Scientist: The target is a bacterial rubrerythrin diiron-binding domain-containing protein: MAKAKKKAAKPKKKATKSRKKVQQDLVANMKAWRKVEIASIASTGRVMEQTENPIVRLVMEIIQRDSHMHYRVQGWIADTLEGKSVSLTPDEVGAVWGMIEDHIKLEKKTLELADEALKAIGGAKGMLIQSYLLEYLMEDEKKHNLLLERLAAVQKGMYPYG

The starting design is a 78-residue minibinder: MSYRLMEYKGSIEFIEALLDEYEEDKEKSYKFVLRRRREEWEAIIEQFLKDYKGDDSPEAKELRKEAREVLKKLRKIR

Predicted structure:
């Protein structure tokens, strides 16, 4: 009577990635992403060369300027992982926190204005381009608000309300 | 590297990468963008060179050398 044994599930012996390996992977990812940002410049430029439509050209320019900023951010991420330590200290954040709060109020006002403008349009005829551009502005203001909310959360997490 | 030096480094590298792509492949779209943004980018590089004139740190010296080369190439874009 032959008895075939089914192998039990293999014990998991794979170690978690080391911090050094995670850092190396992230740096490589940022460098690859920077190449895509550069390629984005050519891609958007080709579109701008092929049209005289000022709205399409404006949209391409927005993307190009974002690509420049993305490239800078990716460099910051890579450089700080490889050796340039950067931190948010309580004193540095606190020194400007009141001004940041004032700016957050301004950003909230911009969101209110964007929402009011989109509601006022409400599908009105002949305002398709304005609606398109206002939707862009709304999303960009939401992005600003998210960035500031995350900064506020970091600052508050370092100094819980007593 | 100081935080302020890092603010300029990414822009100088970005412009250099575009110039390198244009020089290698002569793709018109890189030149098109370089021409449209040339004055603005020249101003950024010139401000960096002014702000960091005389900074003897190795990082600032190296970036100034790179920036001068980039500025020279950028000024040739017509």
């Amino acid at each position: 009577m032959a008895k075939a044994k089914k192998k039990a599930a293999k014990p998991k012996k794979k170690a978690t990635k080391s911090r050094k390996k995670v850092q190396q992977d992230l740096v490589a990812n940022m460098k690859a992403w920077r190449k895509v940002e550069i390629a984005s410049i050519a891609s958007t430029g080709r579109v701008m060369e092929q049209t005289e439509n000022p709205i399409v050209r404006l949209v391409m320019e927005i993307i190009q300027r974002d690509s420049h900023m993305h490239y800078r951010v990716q460099g910051w991420i890579a450089d700080t992982l490889e050796g340039k330590s950067v931190s948010l200290t309580p004193d540095e954040v606190g020194a400007v926190w009141g001004m940041i709060e004032d700016h957050i109020k301004l950003e909230k006002k911009t969101l209110e204005l964007a929402d009011e403008a989109l509601k006022a349009i409400g599908g009105a005829k002949g305002m398709l381009i304005q609606s398109y551009l206002l939707e862009y502005l709304m999303e960009d203001e939401k992005k600003h608000n998210l960035l500031l909310e995350r900064l506020a959360a970091v600052q508050k997490g370092m100094y819980p309300y007593g | 590297m100081s935080y302020r030096l890092m603010e300029y480094k990414g822009s100088i590298e970005f412009i250099e990468a575009l110039l390198d792509e244009y020089e290698e492949d002569k793709e018109k779209s890189y030149k098109f963008v370089l021409r449209r943004r040339r004055e603005e980018w020249e101003a950024i590089i010139e401000q960096f060179l002014k702000d960091y004139k005389g900074d003897d740190s190795p990082e600032a010296k190296e970036l100034r050398k790179e920036a001068r080369e980039v500025l020279k190439k950028l000024r040739k874009i017509r």

Where do they meet?

Colleague: On a mostly helical target surface. Binder helix 1 covers target I38, I41, Y71 and W76, with salt bridges to R34 and D79. Helix 2 runs past target A42, G45 and M48 toward R57 and R65. All structures and outcomes here come from computational prediction, not measurement.

Scientist: With that binder as the baseline, what does Y3->A/E13->K/K28->Y/E59->F do?

Colleague: Predicted affinity decreases sharply, and no reliable pose emerges. Binder Y3 normally rests on target W76 and V86, while E13 and E59 pair with target R34 and K84. Losing the ring or either acid could contribute.

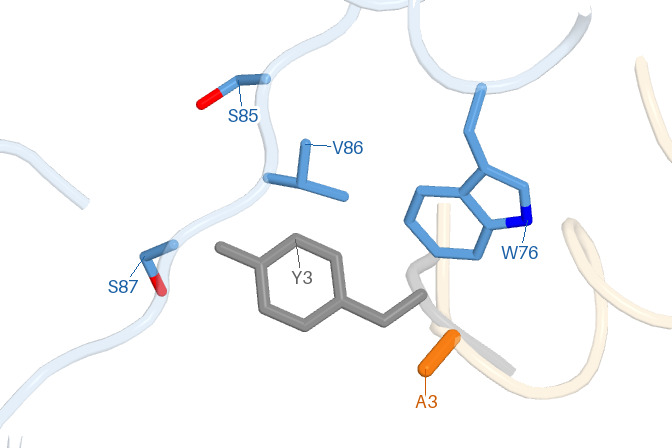
Y3->A near target W76 and V86, with the old side chain gray, the new one orange and target residues blue. Throughout, dashed lines are the polar contacts of just the one model drawn; the discussion ignores those that don't recur across predictions.

Scientist: And A17->G/D20->E/R36->Y/Q47->N?

Colleague: It scores far below the baseline, with its placement uncertain. Glycine removes the methyl group that meets target I38 and may loosen helix 1. Binder R36, against target M48, also changes, so the cause isn't isolated.

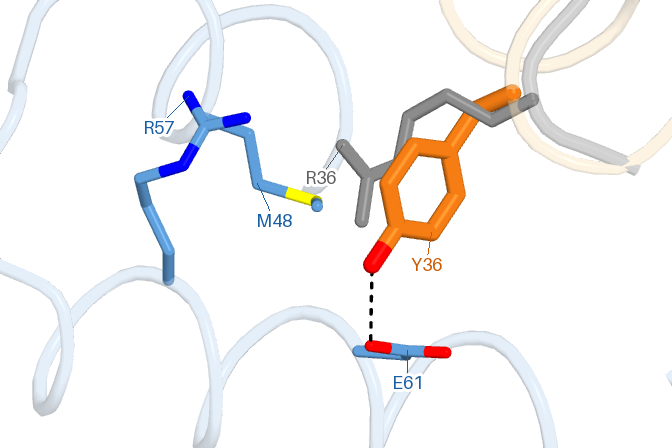
R36->Y beside target M48, R57 and E61.

Scientist: What about Y30->I/F32->Q?

Colleague: The pair is predicted to destabilize the complex greatly. In the baseline, these helix 2 rings cover target I38, I41, A42, M48 and E49. The variant has no dependable pose, plausibly because smaller or more polar side chains cannot replace that cover.

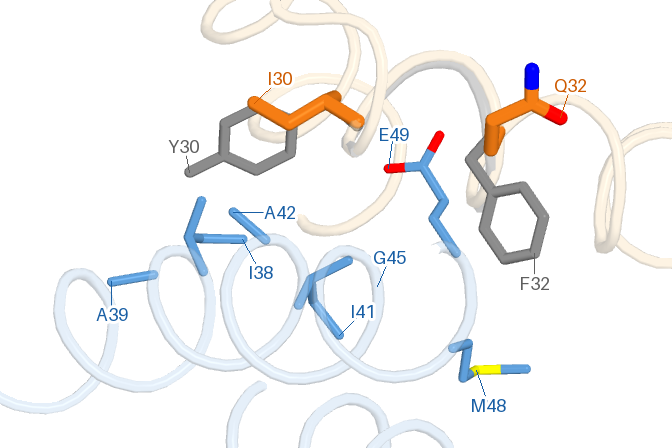
Y30->I/F32->Q overlaid on the baseline pose, near target I38, I41, A42 and M48.

Scientist: How does S29->I/W41->L fare?

Colleague: Predicted affinity is essentially unchanged, so the baseline stays. Binder I29 still lies against target A42, G45 and R46 but lacks serine's hydrogen bonds to R46 and E49, suggesting they are dispensable. Binder position 41 only grazes target H68 either way.

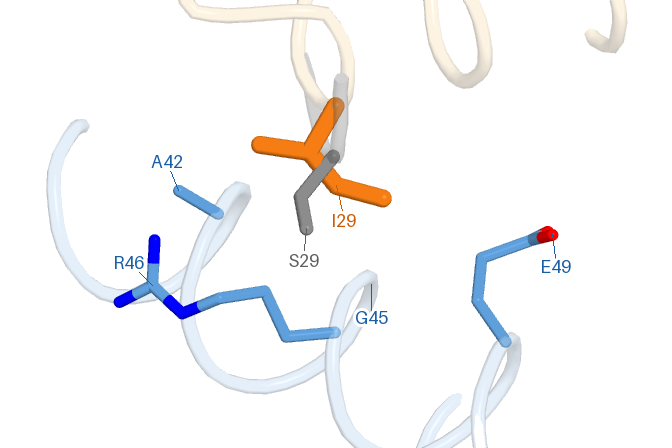
S29->I beside target A42, G45, R46 and E49.

Scientist: What happens with K9->R/E13->Q?

Colleague: Predicted affinity is lower, and the pose becomes uncertain. Glutamine lacks the charge that pairs with target R34, while arginine keeps the charge facing target D79 but alters its geometry. Either helix 1 substitution could be responsible.

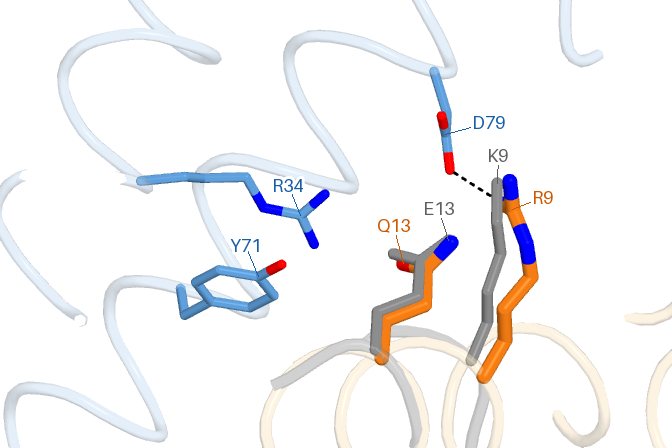
K9->R/E13->Q with target R34, Y71 and D79.

Scientist: And R36->M/R37->Y?

Colleague: Predicted affinity increases, making this the baseline. The two helix 2 arginines sit near target R57 and R65, positive against positive. Now M36 nestles against target M48 and E61, while Y37 meets target R65 and hydrogen-bonds to Q64. Reduced repulsion and new contacts probably both help.

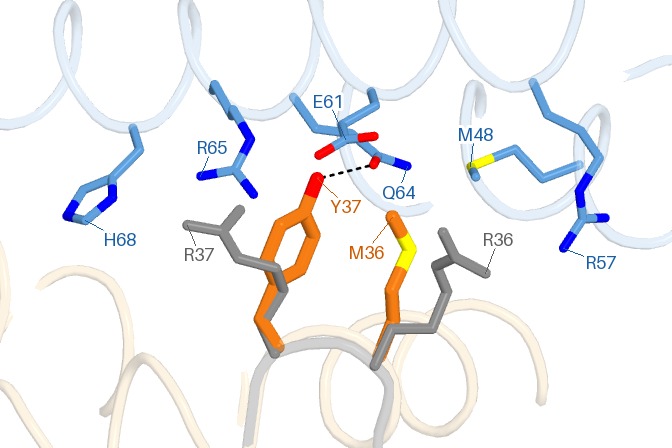
R36->M/R37->Y among target M48, R57, E61, Q64 and R65.

Scientist: What does M6->R/S29->L give?

Colleague: Much lower predicted affinity, with no trustworthy pose. Arginine puts a charge where methionine lies on hydrophobic target W76 and V86. Leucine might also crowd target G45, although isoleucine is tolerated at the same binder position.

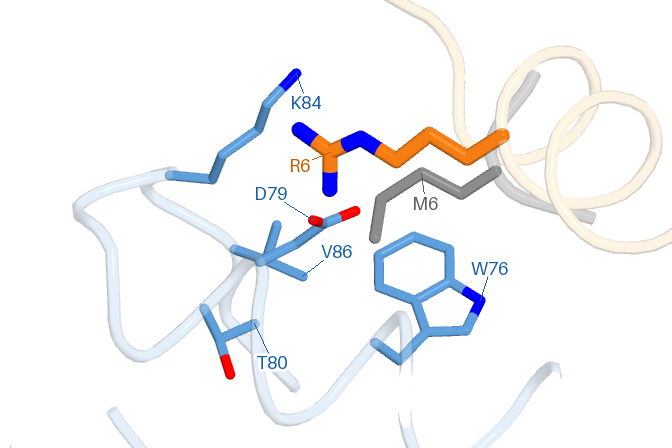
M6->R near target W76, D79, K84 and V86.

Scientist: How about S11->Y/F32->R?

Colleague: This scores far below the baseline and cannot be placed reliably. A bulky ring replaces the small serine that hydrogen-bonds to target H68, and a charged chain replaces the ring on target M48. Crowding and lost hydrophobic contact are both plausible.

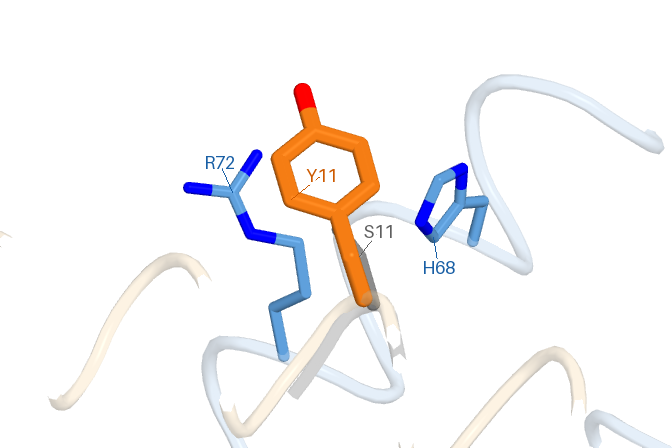
S11->Y superimposed on the baseline pose, beside target H68 and R72.

Scientist: What comes of E27->D/S29->A?

Colleague: Predicted affinity holds steady, and neither is kept. In the binder's loop, the shorter acid still reaches target R46. Alanine fits against target A42 and R46, again suggesting that serine's hydrogen bonds add little.

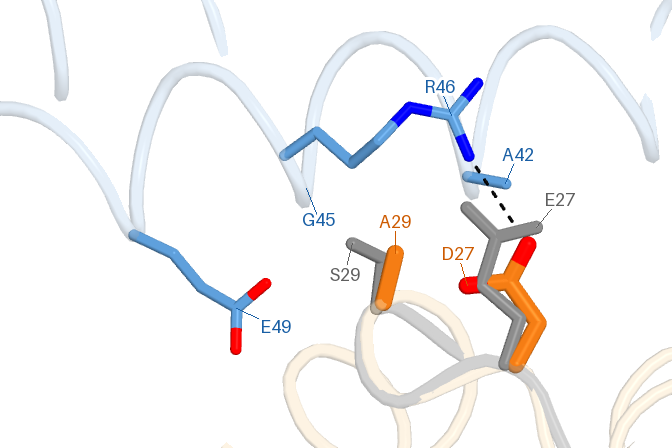
E27->D/S29->A with target A42, G45, R46 and E49.

Scientist: And M36->Y alone?

Colleague: It is predicted to stabilize the complex and joins the baseline. Tyrosine retains contact with target M48 and E61 and adds a hydrogen bond to E61, a likely source of the gain. The earlier losing trial containing Y36 shows how a substitution's value can be hidden in other company.

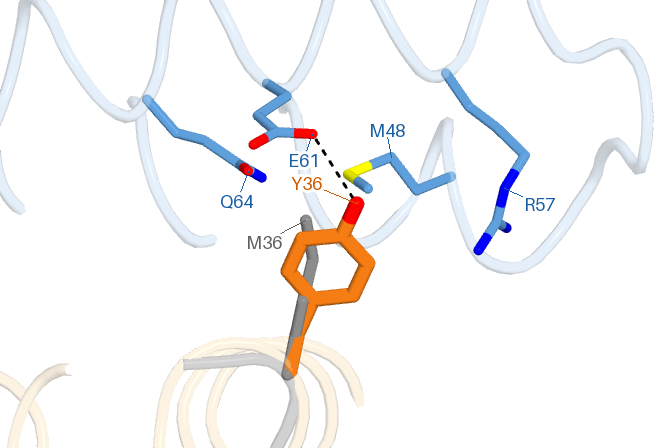
M36->Y near target M48, R57, E61 and Q64.

Scientist: What about M6->V/E7->Q?

Colleague: Predicted affinity decreases. Binder V6 still reaches target W76, but position 7 loses a backbone hydrogen bond with target R72. That loss may matter, as may valine's shorter reach and weaker preference for helices.

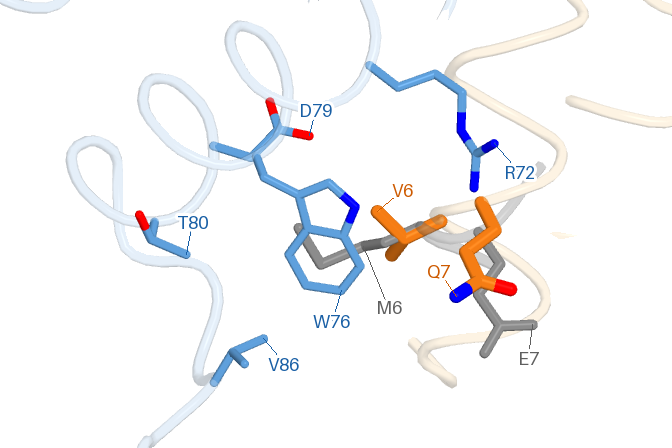
M6->V/E7->Q beside target R72 and W76.

Scientist: How does K28->R/R38->Q compare?

Colleague: It scores level with the baseline, which stands. Binder R28 gives up lysine's contact with target E49, and binder position 38 has no lasting partner before or after. Contacts gained elsewhere bring no evident benefit.

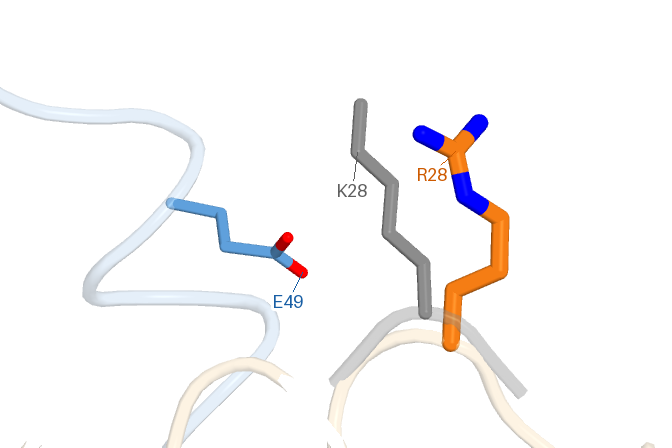
K28->R near target E49.

Scientist: And the trial with S11->D/E16->D/L18->V/S29->G?

Colleague: Predicted affinity decreases steeply. Binder D11 gains a salt bridge to target R72, but V18 no longer reaches target I38, G29 gives up serine's packing and hydrogen bonds, and E7 loses its backbone bond with target R72. The new charge pair apparently cannot offset the rest.

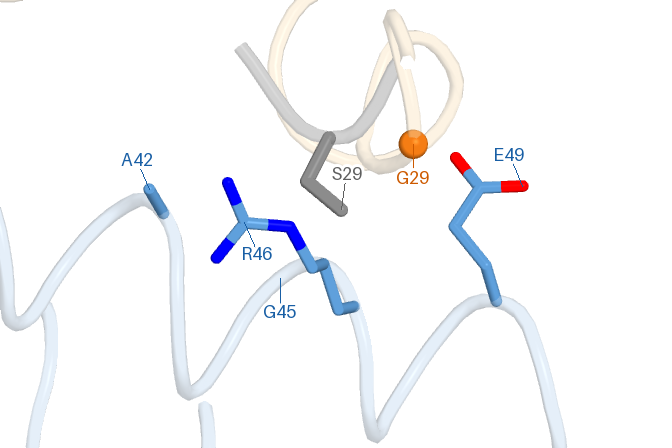
S29->G facing target A42, G45, R46 and E49.

Scientist: What does F14->Y/Y36->F do?

Colleague: It scores below the baseline. Both rings keep their neighbors, but binder F36 cannot hydrogen-bond to target E61. That supports a role for the Y36 hydroxyl, though adding a hydroxyl at position 14, near target I38 and I41, might carry its own cost.

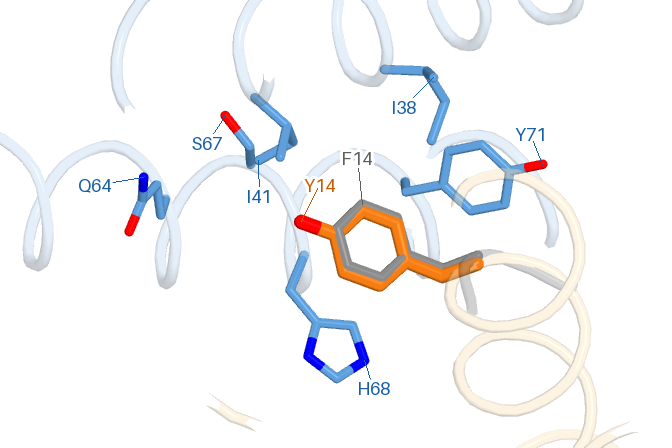
F14->Y among target I38, I41, H68 and Y71.

Scientist: What about L18->I/E24->K/K28->R/S29->G?

Colleague: Predicted affinity is higher, and all four enter the baseline. Unlike valine, binder I18 reaches both target I38 and I41. This time R28 forms a salt bridge with target E49, perhaps helped by glycine next door, and F14 extends onto target S67. Binder G29 only skims the surface and K24 has no steady partner. No single substitution can take the credit.

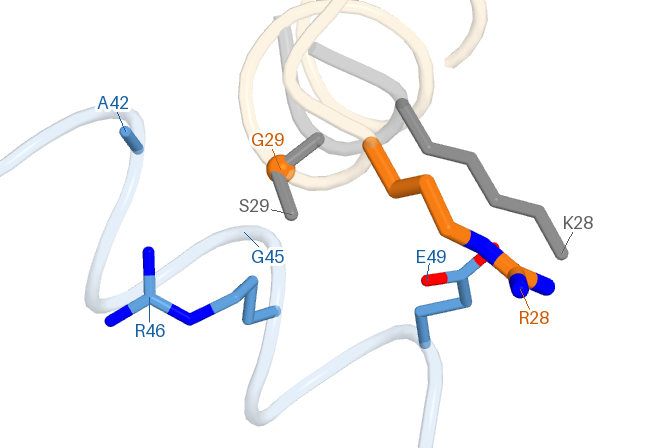
K28->R/S29->G beside target A42, G45, R46 and E49.

Scientist: And E27->D/E59->D?

Colleague: Predicted affinity increases, so both are carried forward. Binder D27 keeps the salt bridge to target R46, while D59, in helix 3, makes no consistent contact. The contacts don't explain the gain, and D27 makes no apparent difference in its earlier pairing.

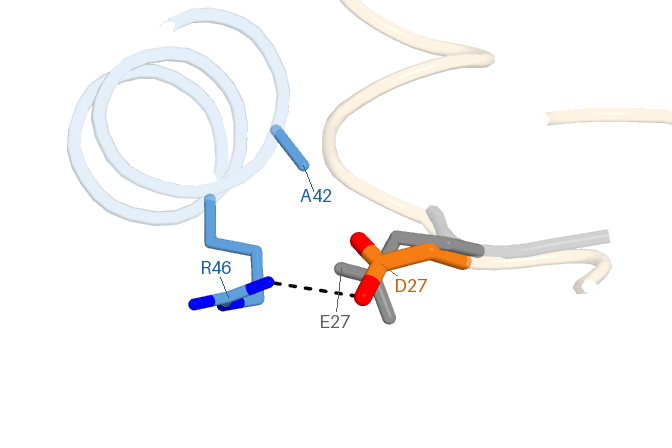
E27->D near target A42 and R46.

Scientist: How does K26->G/D27->K/G29->A/Y37->N fare?

Colleague: It is predicted to destabilize the complex severely. Binder K27 faces target R46 with a like charge instead of a salt bridge, and the short N37 loses tyrosine's hydrogen bond to target Q64. Both seem likelier causes than A29, which is tolerated earlier.

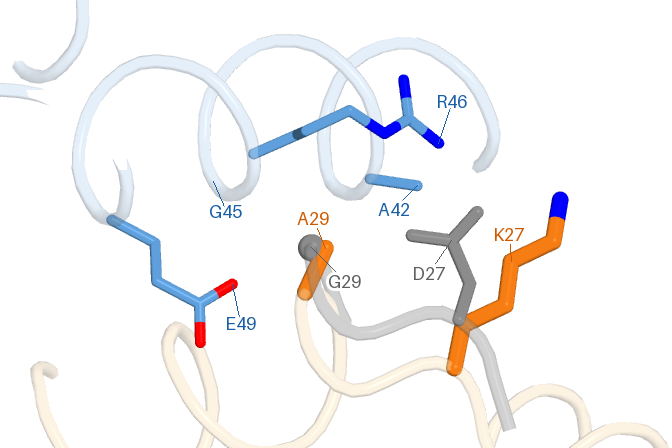
D27->K/G29->A with target A42, G45, R46 and E49.

Scientist: What happens with E42->S/V70->T?

Colleague: Predicted affinity stays about the same, and the baseline is retained. These positions in binder helices 2 and 3 have no stable contact with the target, which probably explains the indifference.

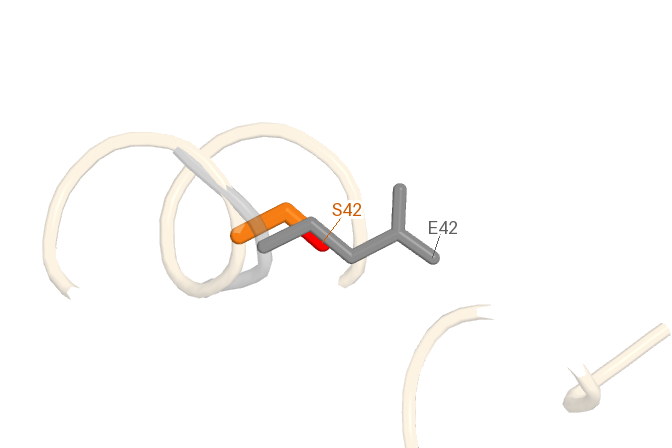
E42->S, with no target residue close enough to draw.

Scientist: And K50->E?

Colleague: It scores on a par with the baseline and isn't adopted. Neither side chain at this helix 2 position engages the target, so even reversing the charge appears harmless.

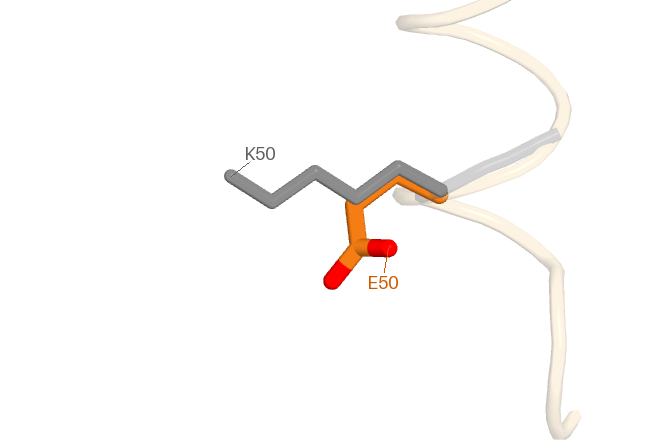
K50->E, with no target residue within drawing range.

Scientist: Which design comes out best overall?

Colleague: The one carrying L18->I/E24->K/E27->D/K28->R/S29->G/R36->Y/R37->Y/E59->D. Its interface is modelled with confidence, and its predicted affinity is far higher than the starting design's. Its sequence is: MSYRLMEYKGSIEFIEAILDEYEKDKDRGYKFVLRYYREEWEAIIEQFLKDYKGDDSPDAKELRKEAREVLKKLRKIR

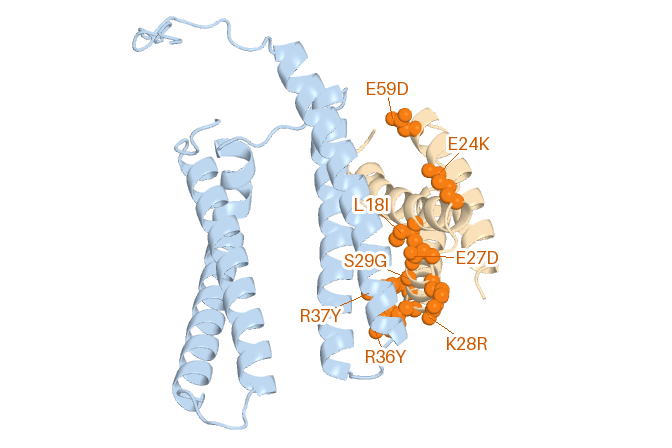
The final complex, with the target pale blue, the binder pale orange and side chains that differ from the start as orange spheres.

Scientist: So what does this target want from a binder?

Colleague: The predictions favor a hydrophobic center, with binder F14, A17, I18, Y30 and V33 around target I38 and I41. On either side, binder F32 covers target M48, while Y3 and M6 cover target V86 and W76. Tyrosines suit positions 36 and 37, where they can both pack and hydrogen-bond to target E61 and Q64. A small S11 serves target H68, whereas position 29 accepts several side chains.

Around that center, the favored design matches charges: acids at binder 13, 27 and 40 face target R34, R46 and R65, and bases at 9 and 28 face target D79 and E49. Although most substitutions come in groups, the predictions argue against positive charge at binder 13, 27, 36 and 37, next to the target's arginines, and against shrinking the hydrophobic contacts or making them polar.